The target is a DUF6314 domain-containing protein from Rhodobacterales, possibly one domain of a longer chain. The site lies across several strands and their neighboring loops, mixing charged side chains with nonpolar patches. The binder is a nanobody, numbered sequentially rather than by an antibody scheme.

Target sequence: MMLTAEDFLGDWQISREISDFRLKQTGTLEGRARFVQENGCVHYAEAGTLRFAGGAPLTAERRYLWTFTDGEVLVAYDDGAPFHSFAIAETVQATPHLCGEDMYHGTYLFGSFPDWEVLWSVKGPRKDYRSVTRYRRA

Starting nanobody: QVQLVESGGGLVRPGGSLRLSCAASGSIFDFNRMGWYRQAPGKQRELVARINLDGYIKYADSVKGRFTISRDNAKNAVYLQMNSLKPEDTAVYYCNAIYEDYAIKEYWGQGTQVTVSS

Structure prediction before any mutation:
Amino acid sequence: MMLTAEDFLGDWQISREISDFRLKQTGTLEGRARFVQENGCVHYAEAGTLRFAGGAPLTAERRYLWTFTDGEVLVAYDDGAPFHSFAIAETVQATPHLCGEDMYHGTYLFGSFPDWEVLWSVKGPRKDYRSVTRYRRA
Amino acid sequence: QVQLVESGGGLVRPGGSLRLSCAASGSIFDFNRMGWYRQAPGKQRELVARINLDGYIKYADSVKGRFTISRDNAKNAVYLQMNSLKPEDTAVYYCNAIYEDYAIKEYWGQGTQVTVSS
């Protein structure tokens, strides 16, 4: 499997399911993501509506920079700080990211591209949650 | 509730120094990012410096080499040492903190005035 930046560019519908084990709640996010190539990087931006049972909807945003090099993707925060990296494969675990005492594990599922998924598992002193984000072309 | 309280602003002559402090109170102690923004009258708020929980730092070009950001995670605080101050640094300085989980939560302080004039 070989995916390049061009395969990701443009608009995506996203659907996210969240399981928060510390707060004992589940939630969803429905929204859009966009990849735009600029200055040698691919800018990732997402926005959507986050909902938990019984609560008011919340606006949620997230931004990253993706750099594609030799079958690998380097992901950074929007300020350039490194976050994690992963190889292009049908299923791949990204390198773990330690932020303070919080450990972030990501898994990318590209086997049904252009439909794809990202699994997050986050654990720390005040965080214990998992999420699944499903991407489909808009 | 999370509150950010700034201190250390004031009036200083060009070439002088000030140290800004911001302490966070409330239930969040491990902000992913903390930093300082400033807004001069008639201008847009701009990033001055930001420091991430893993130690990554970003400065605005206009302050590089003159300003130093640091954080004390045990005290849940962020600091801005401002040296070689210029009249152009005159602004209200705002503490900013971001907590990231499955969404971004952003918090702002009330601001502290820094005035650089002869």

All structures are computed, and the effect of each edit is inferred from how a predictive model rates the interface, not from measurement. Each variant is built on, and compared with, the best design so far, called the incumbent.

## Variant 1: Ser27Thr and Asp101Glu

Ser27 in CDR1 has no stable contact. Asp101 in CDR3 lies against target Tyr129, and its backbone hydrogen-bonds to that residue and target Arg62. The variant ranks worse, and the starting design stays. The complex cannot be modelled reliably, so contacts offer no explanation.

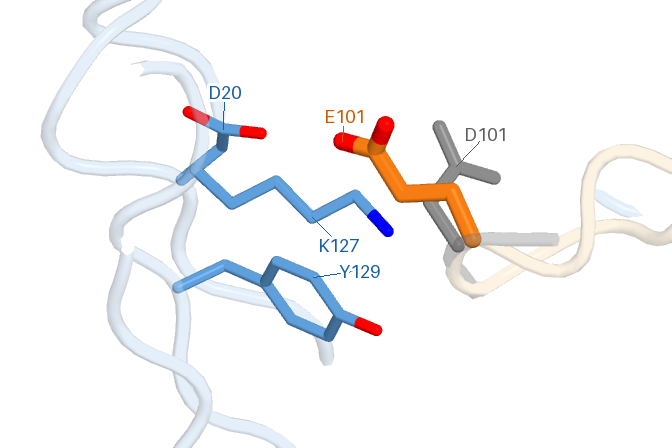
Asp101Glu near target Asp20, Lys127 and Tyr129, with the old side chain gray, the new one orange and target residues blue. In every panel, a dashed line is a polar contact in that particular model; the text follows the consensus of the predictions, so the two can differ.

## Variant 2: Asn32Asp and Glu100Asp

Asn32 in CDR1 grazes target Cys99, Tyr104 and Lys127, while the backbone of Glu100 in CDR3 hydrogen-bonds to that lysine. Predicted affinity rises, making this the incumbent.

Asp32 forms salt bridges with target Arg126 and Lys127. Asp100 pairs with target Arg62 and adds a backbone hydrogen bond to target Tyr104. Short acidic side chains probably suit this basic region, though neither edit is tested alone.

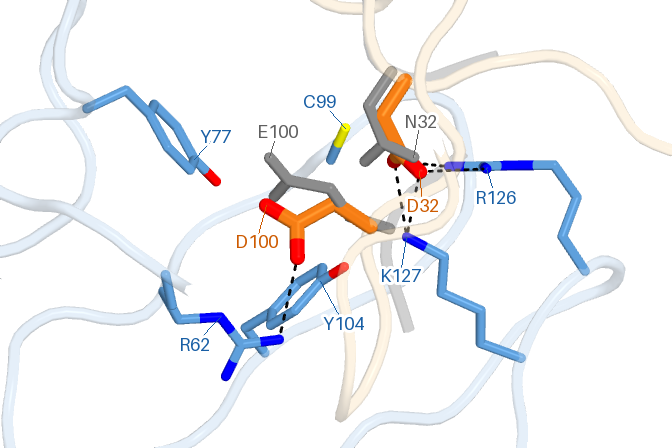
Glu100Asp and Asn32Asp with target Arg62, Tyr104, Arg126 and Lys127.

## Variant 3: Asn52Val and Asp100Glu

Asn52 in CDR2 brushes target Asp79 and Ala81, and Asp100 holds its salt bridge to target Arg62. Predicted affinity is lower, so neither edit is kept.

Val52 remains marginal. Glu100 rests against target Tyr77 and loses the bonds to target Arg62 and Tyr104. With charge unchanged, side-chain length may be what matters here.

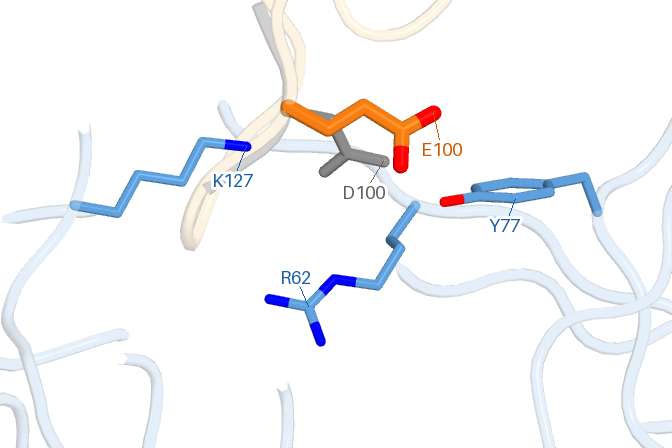
Asp100Glu with target Arg62, Tyr77 and Lys127.

## Variant 4: Phe31Arg and Ala103Gly

Phe31 in CDR1 skims target Arg126, and Ala103 in CDR3 lightly meets target Leu50, Ala60 and Arg62. This pair ranks far worse and is dropped.

No trustworthy binding arrangement emerges. An arginine beside target Arg126 could be repelled, and glycine could loosen CDR3, but both explanations are conjecture.

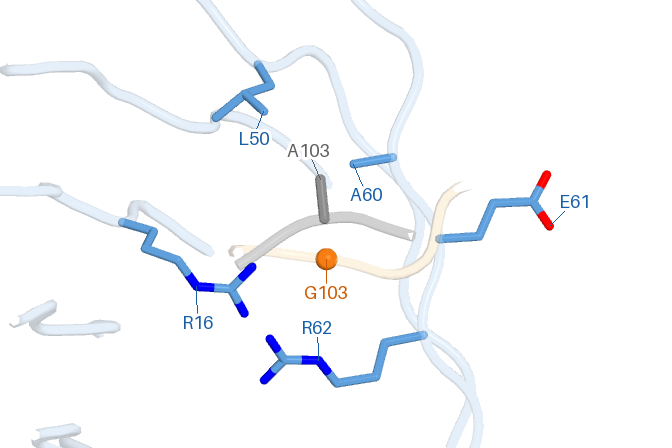
Ala103Gly near target Leu50, Ala60 and Arg62.

## Variant 5: Asp101Gly

In the incumbent, Asp101 lies against target Lys127 and Tyr129, with a backbone hydrogen bond to target Arg62. Removing its side chain is expected to reduce affinity, and the incumbent stands.

Gly101 keeps the backbone bond but loses the packing. Binder Asp30 and Asp32 also lose bonds to target Arg126, suggesting that, in this setting, the side chain helps seat the neighboring loop.

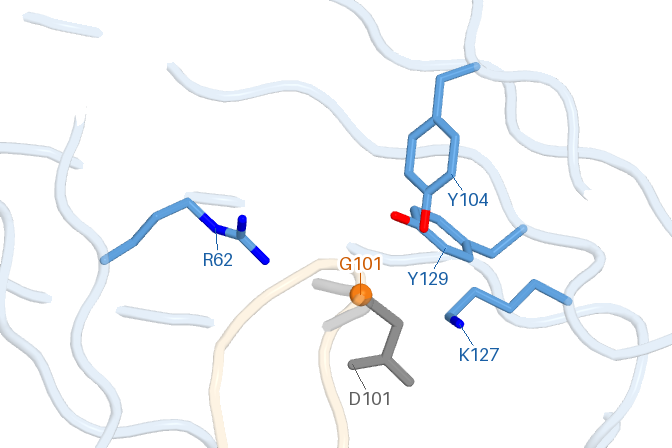
Asp101Gly with target Arg62, Lys127 and Tyr129.

## Variant 6: Phe29Met and Leu53Ala

Phe29 in CDR1 leans on target Arg22, and Leu53 in CDR2 covers target Cys99 and Gly100. Predicted affinity falls, and both edits are discarded.

Met29 only grazes target Arg126, while Ala53 reaches the cysteine but not the glycine. Reduced nonpolar coverage at either position is a plausible cause.

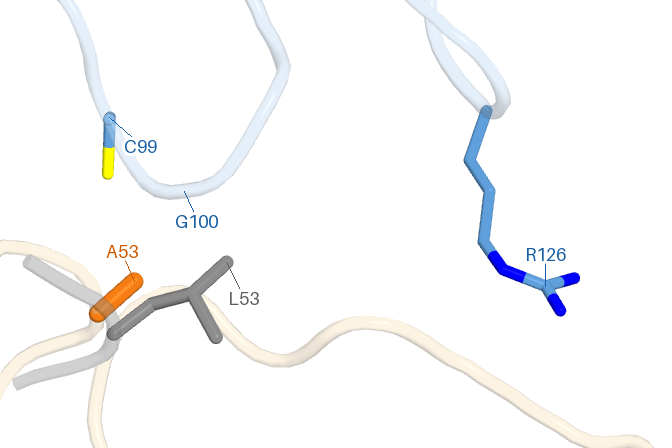
Leu53Ala with target Cys99, Gly100 and Arg126.

## Variant 7: Arg33His and Tyr99Arg

Arg33 in CDR1 forms a salt bridge with target Asp78. Tyr99 in CDR3 rests on target Lys127 and hydrogen-bonds to the backbone of target Arg126. Predicted affinity is much lower, leaving the incumbent in place.

The model finds no dependable placement. Chemistry suggests trouble at both positions: mostly neutral histidine replaces a partner for an acidic loop, and arginine brings positive charge to a basic patch.

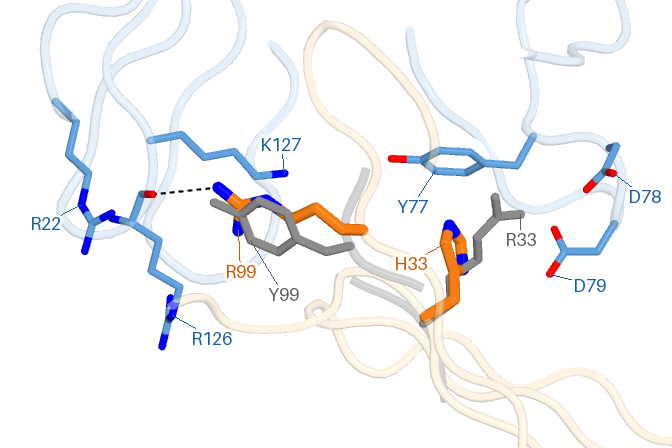
Tyr99Arg and Arg33His near target Asp78, Asp79, Arg126 and Lys127.

## Variant 8: Asp101Gly, Ala103Asp and Ile104Thr

All three edits lie in CDR3. Asp101 contacts target Arg62, Lys127 and Tyr129. Ala103 sits loosely by target Leu50, Ala60 and Arg62, and Ile104 by target Glu61 and Arg62. The combination ranks better and becomes the incumbent.

The Gly101 backbone bonds to target Tyr129, Asp103 settles against target Ala60, and Thr104 makes a backbone-to-backbone hydrogen bond with target Glu61. Binder Arg33 gains a salt bridge to target Asp79, although binder Asp100 loses its own to target Arg62.

Since Asp101Gly alone ranks worse, context matters. Glycine's flexibility may pay only when its neighbors can fit along the target strand.

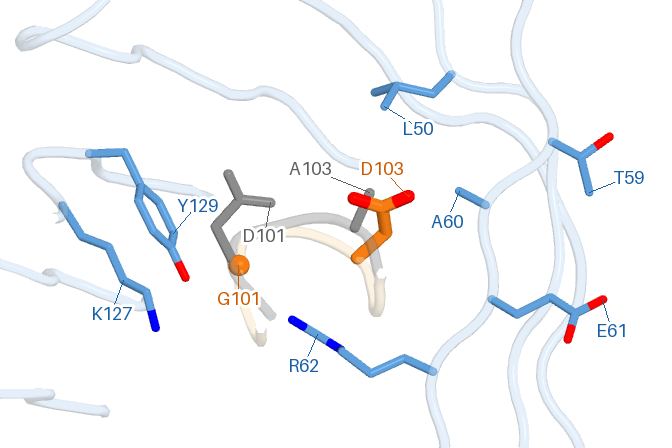
Asp101Gly and Ala103Asp with target Ala60, Glu61, Arg62 and Tyr129.

## Variant 9: Asp30Pro and Thr104Asn

Asp30 in CDR1 contacts target Arg126, partly through a backbone hydrogen bond, and Thr104 pairs with the backbone of target Glu61. The edits are expected to reduce affinity and are not retained.

Pro30 preserves the contacts, but Asn104 trades the backbone pairing for a bond to target Arg62. Threonine favors extended conformations, which may suit this strand better. Losing the negative charge near target Arg126 could also contribute.

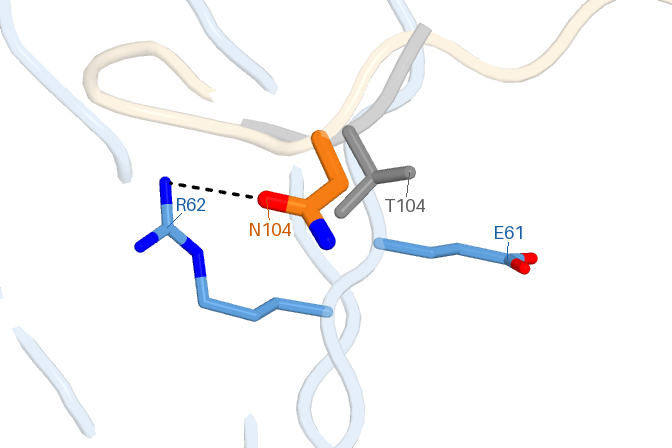
Thr104Asn with target Glu61 and Arg62.

## Variant 10: Lys58Phe and Glu106His

Lys58 in CDR2 is at the fringe of target Asp79, and Glu106 in CDR3 has no persistent partner. Predicted affinity is higher, so both edits are carried forward.

Phe58 is equally peripheral, His106 stays clear of the target, and binder Arg50 loses its packing against target Asp79. These contacts do not explain the gain.

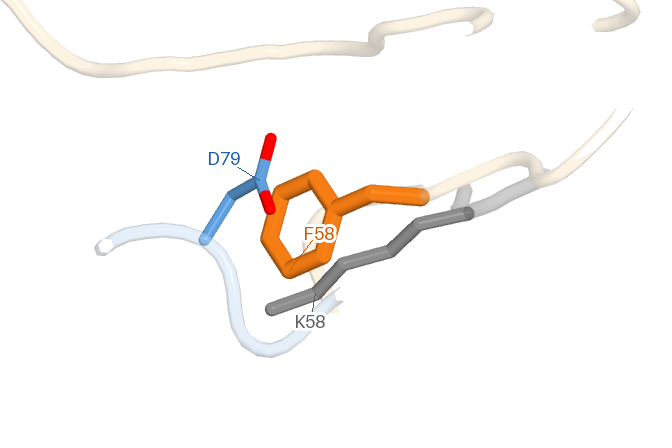
Lys58Phe beside target Asp79.

## Variant 11: Asp103Ala and Lys105Arg

In CDR3, Asp103 rests on target Ala60, and Lys105 hydrogen-bonds to the backbone of target Thr59. The variant ranks worse than the incumbent, which stays.

Arg105 keeps that bond and adds contact with target Leu58 and Ala60, while the Ala103 backbone bonds to target Arg62. However, binder Asp30, Asp100 and Tyr102 lose backbone bonds to target Arg126, Lys127 and Arg62, respectively. Local gains may come at the cost of the wider fit.

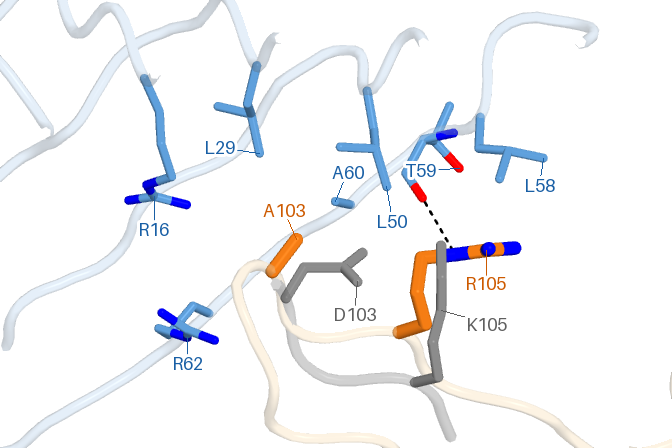
Asp103Ala and Lys105Arg with target Leu58, Thr59, Ala60 and Arg62.

## Variant 12: Leu53Val, Phe58Trp and Tyr102Asn

Leu53 covers target Cys99 and Gly100, and Phe58 brushes target Asp79. Tyr102 in CDR3 nestles among target Ile18, Asp20, Phe52 and Tyr129, hydrogen-bonding to target Asp20, Gln25 and, through its backbone, Arg62. Predicted affinity falls sharply, and all three edits are dropped.

Val53 loses the glycine contact, and Trp58 remains marginal. Asn102 keeps the same close neighbors but loses the bonds to target Gln25 and Arg62. A small amide probably fills this largely nonpolar pocket poorly, though its share of the loss is unknown.

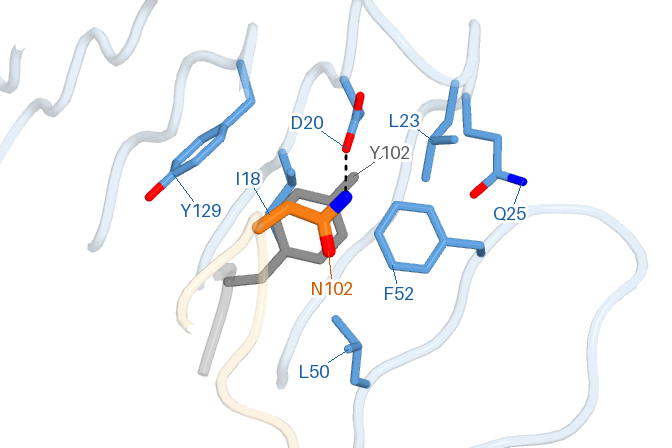
Tyr102Asn among target Ile18, Asp20, Gln25, Phe52 and Tyr129.

## Variant 13: Asp54Glu and Thr104Tyr

Asp54 in CDR2 grazes target Leu98 and Gly100, while Thr104 bonds to the backbone of target Glu61. Predicted affinity is lower, and the incumbent holds.

Glu54 skims target His97 through Gly100 without bonding. Tyr104 of the binder lies against target Arg62 and Tyr77 but gives up the backbone pairing, as asparagine does. New contacts elsewhere apparently fail to compensate.

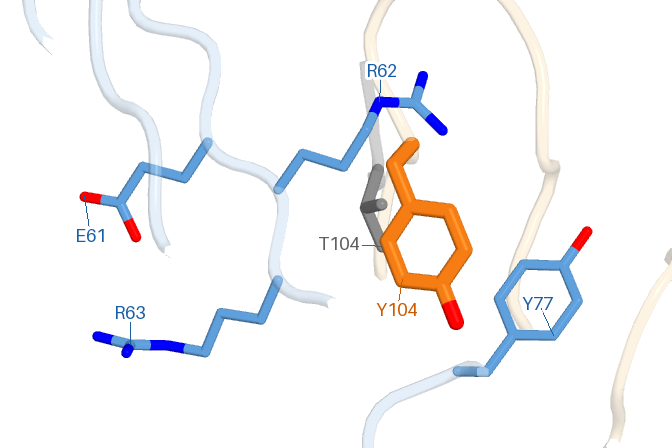
Thr104Tyr with target Glu61, Arg62 and Tyr77.

## Variant 14: Asn52Leu and Asp54Glu

Asn52 lightly meets target Tyr77 and Ala81, and Asp54 sits beside target Leu98 and Gly100. The pair ranks worse and is set aside.

Leu52 presses against target Ala81, while Glu54 again finds no bonding partner. Burying polar groups without satisfying them could be the cost, but neither edit is isolated.

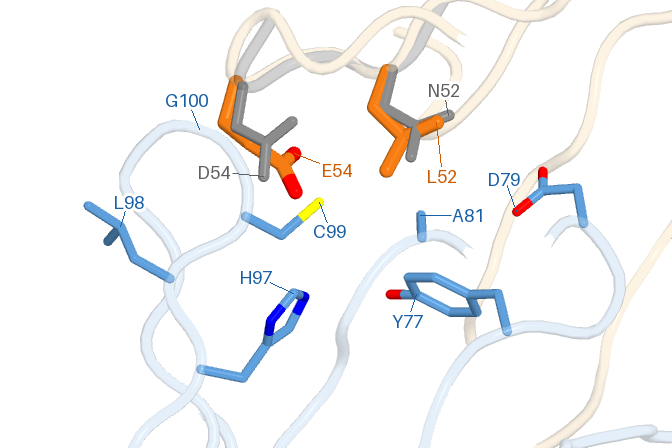
Asp54Glu and Asn52Leu with target Ala81 and His97 through Gly100.

## Variant 15: Asp54Asn

Asp54 makes only glancing contact with target Leu98 and Gly100. This edit is expected to enhance affinity and joins the incumbent.

Asn54 hydrogen-bonds to the backbones of both residues, and binder Tyr56 gains a bond to the backbone of target Gly80. Unlike aspartate or glutamate, asparagine has a side chain that can donate hydrogen bonds to carbonyl oxygens, which likely explains the gain.

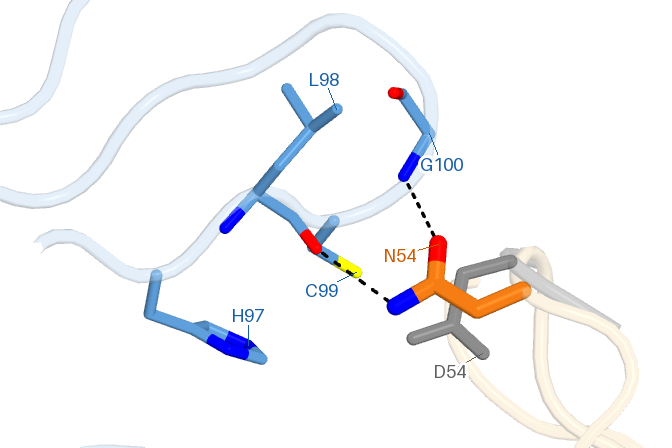
Asp54Asn with target His97, Leu98, Cys99 and Gly100.

## The resulting design

Variant 15 is the best overall, ranking far better than the start with a confidently predicted interface. It carries Asn32Asp, Asp54Asn, Lys58Phe, Glu100Asp, Asp101Gly, Ala103Asp, Ile104Thr and Glu106His.

Final nanobody: QVQLVESGGGLVRPGGSLRLSCAASGSIFDFDRMGWYRQAPGKQRELVARINLNGYIFYADSVKGRFTISRDNAKNAVYLQMNSLKPEDTAVYYCNAIYDGYDTKHYWGQGTQVTVSS

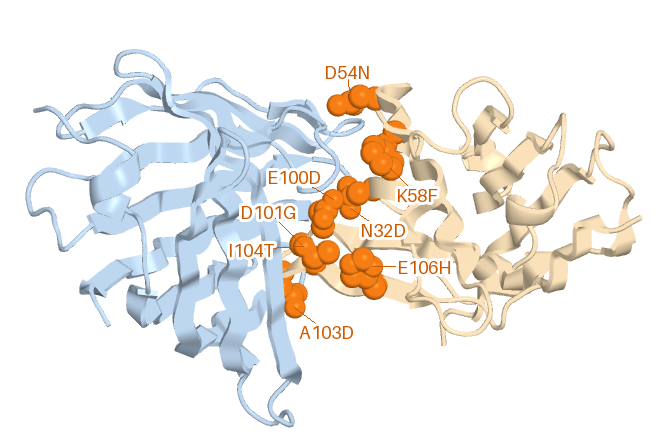
The final complex, with the target pale blue, the binder pale orange and side chains that differ from the start as orange spheres.

## What the target wants

The predictions favor complementary charges: binder Asp32 facing target Arg126 and Lys127, and binder Arg33 and Arg50 facing the acidic loop at target Asp78 and Asp79. In CDR2, they favor leucine at 53 and a neutral hydrogen-bond donor at 54 against target Leu98 through Gly100, the latter supported by an isolated edit.

In CDR3, they favor Tyr99 against target Lys127, a short acid at 100, and a large aromatic at 102 in the pocket around target Ile18, Phe52 and Tyr129. Binder Gly101, Asp103 and Thr104 are favored as a set, allowing backbone pairing with target Glu61.

The predictions argue against positive charge near the target's basic patch, smaller side chains at binder positions 53 and 102, glutamate at 54 or 100, and replacements at 104 that break the backbone pairing. Most of these preferences come from combined edits, so they remain inferences.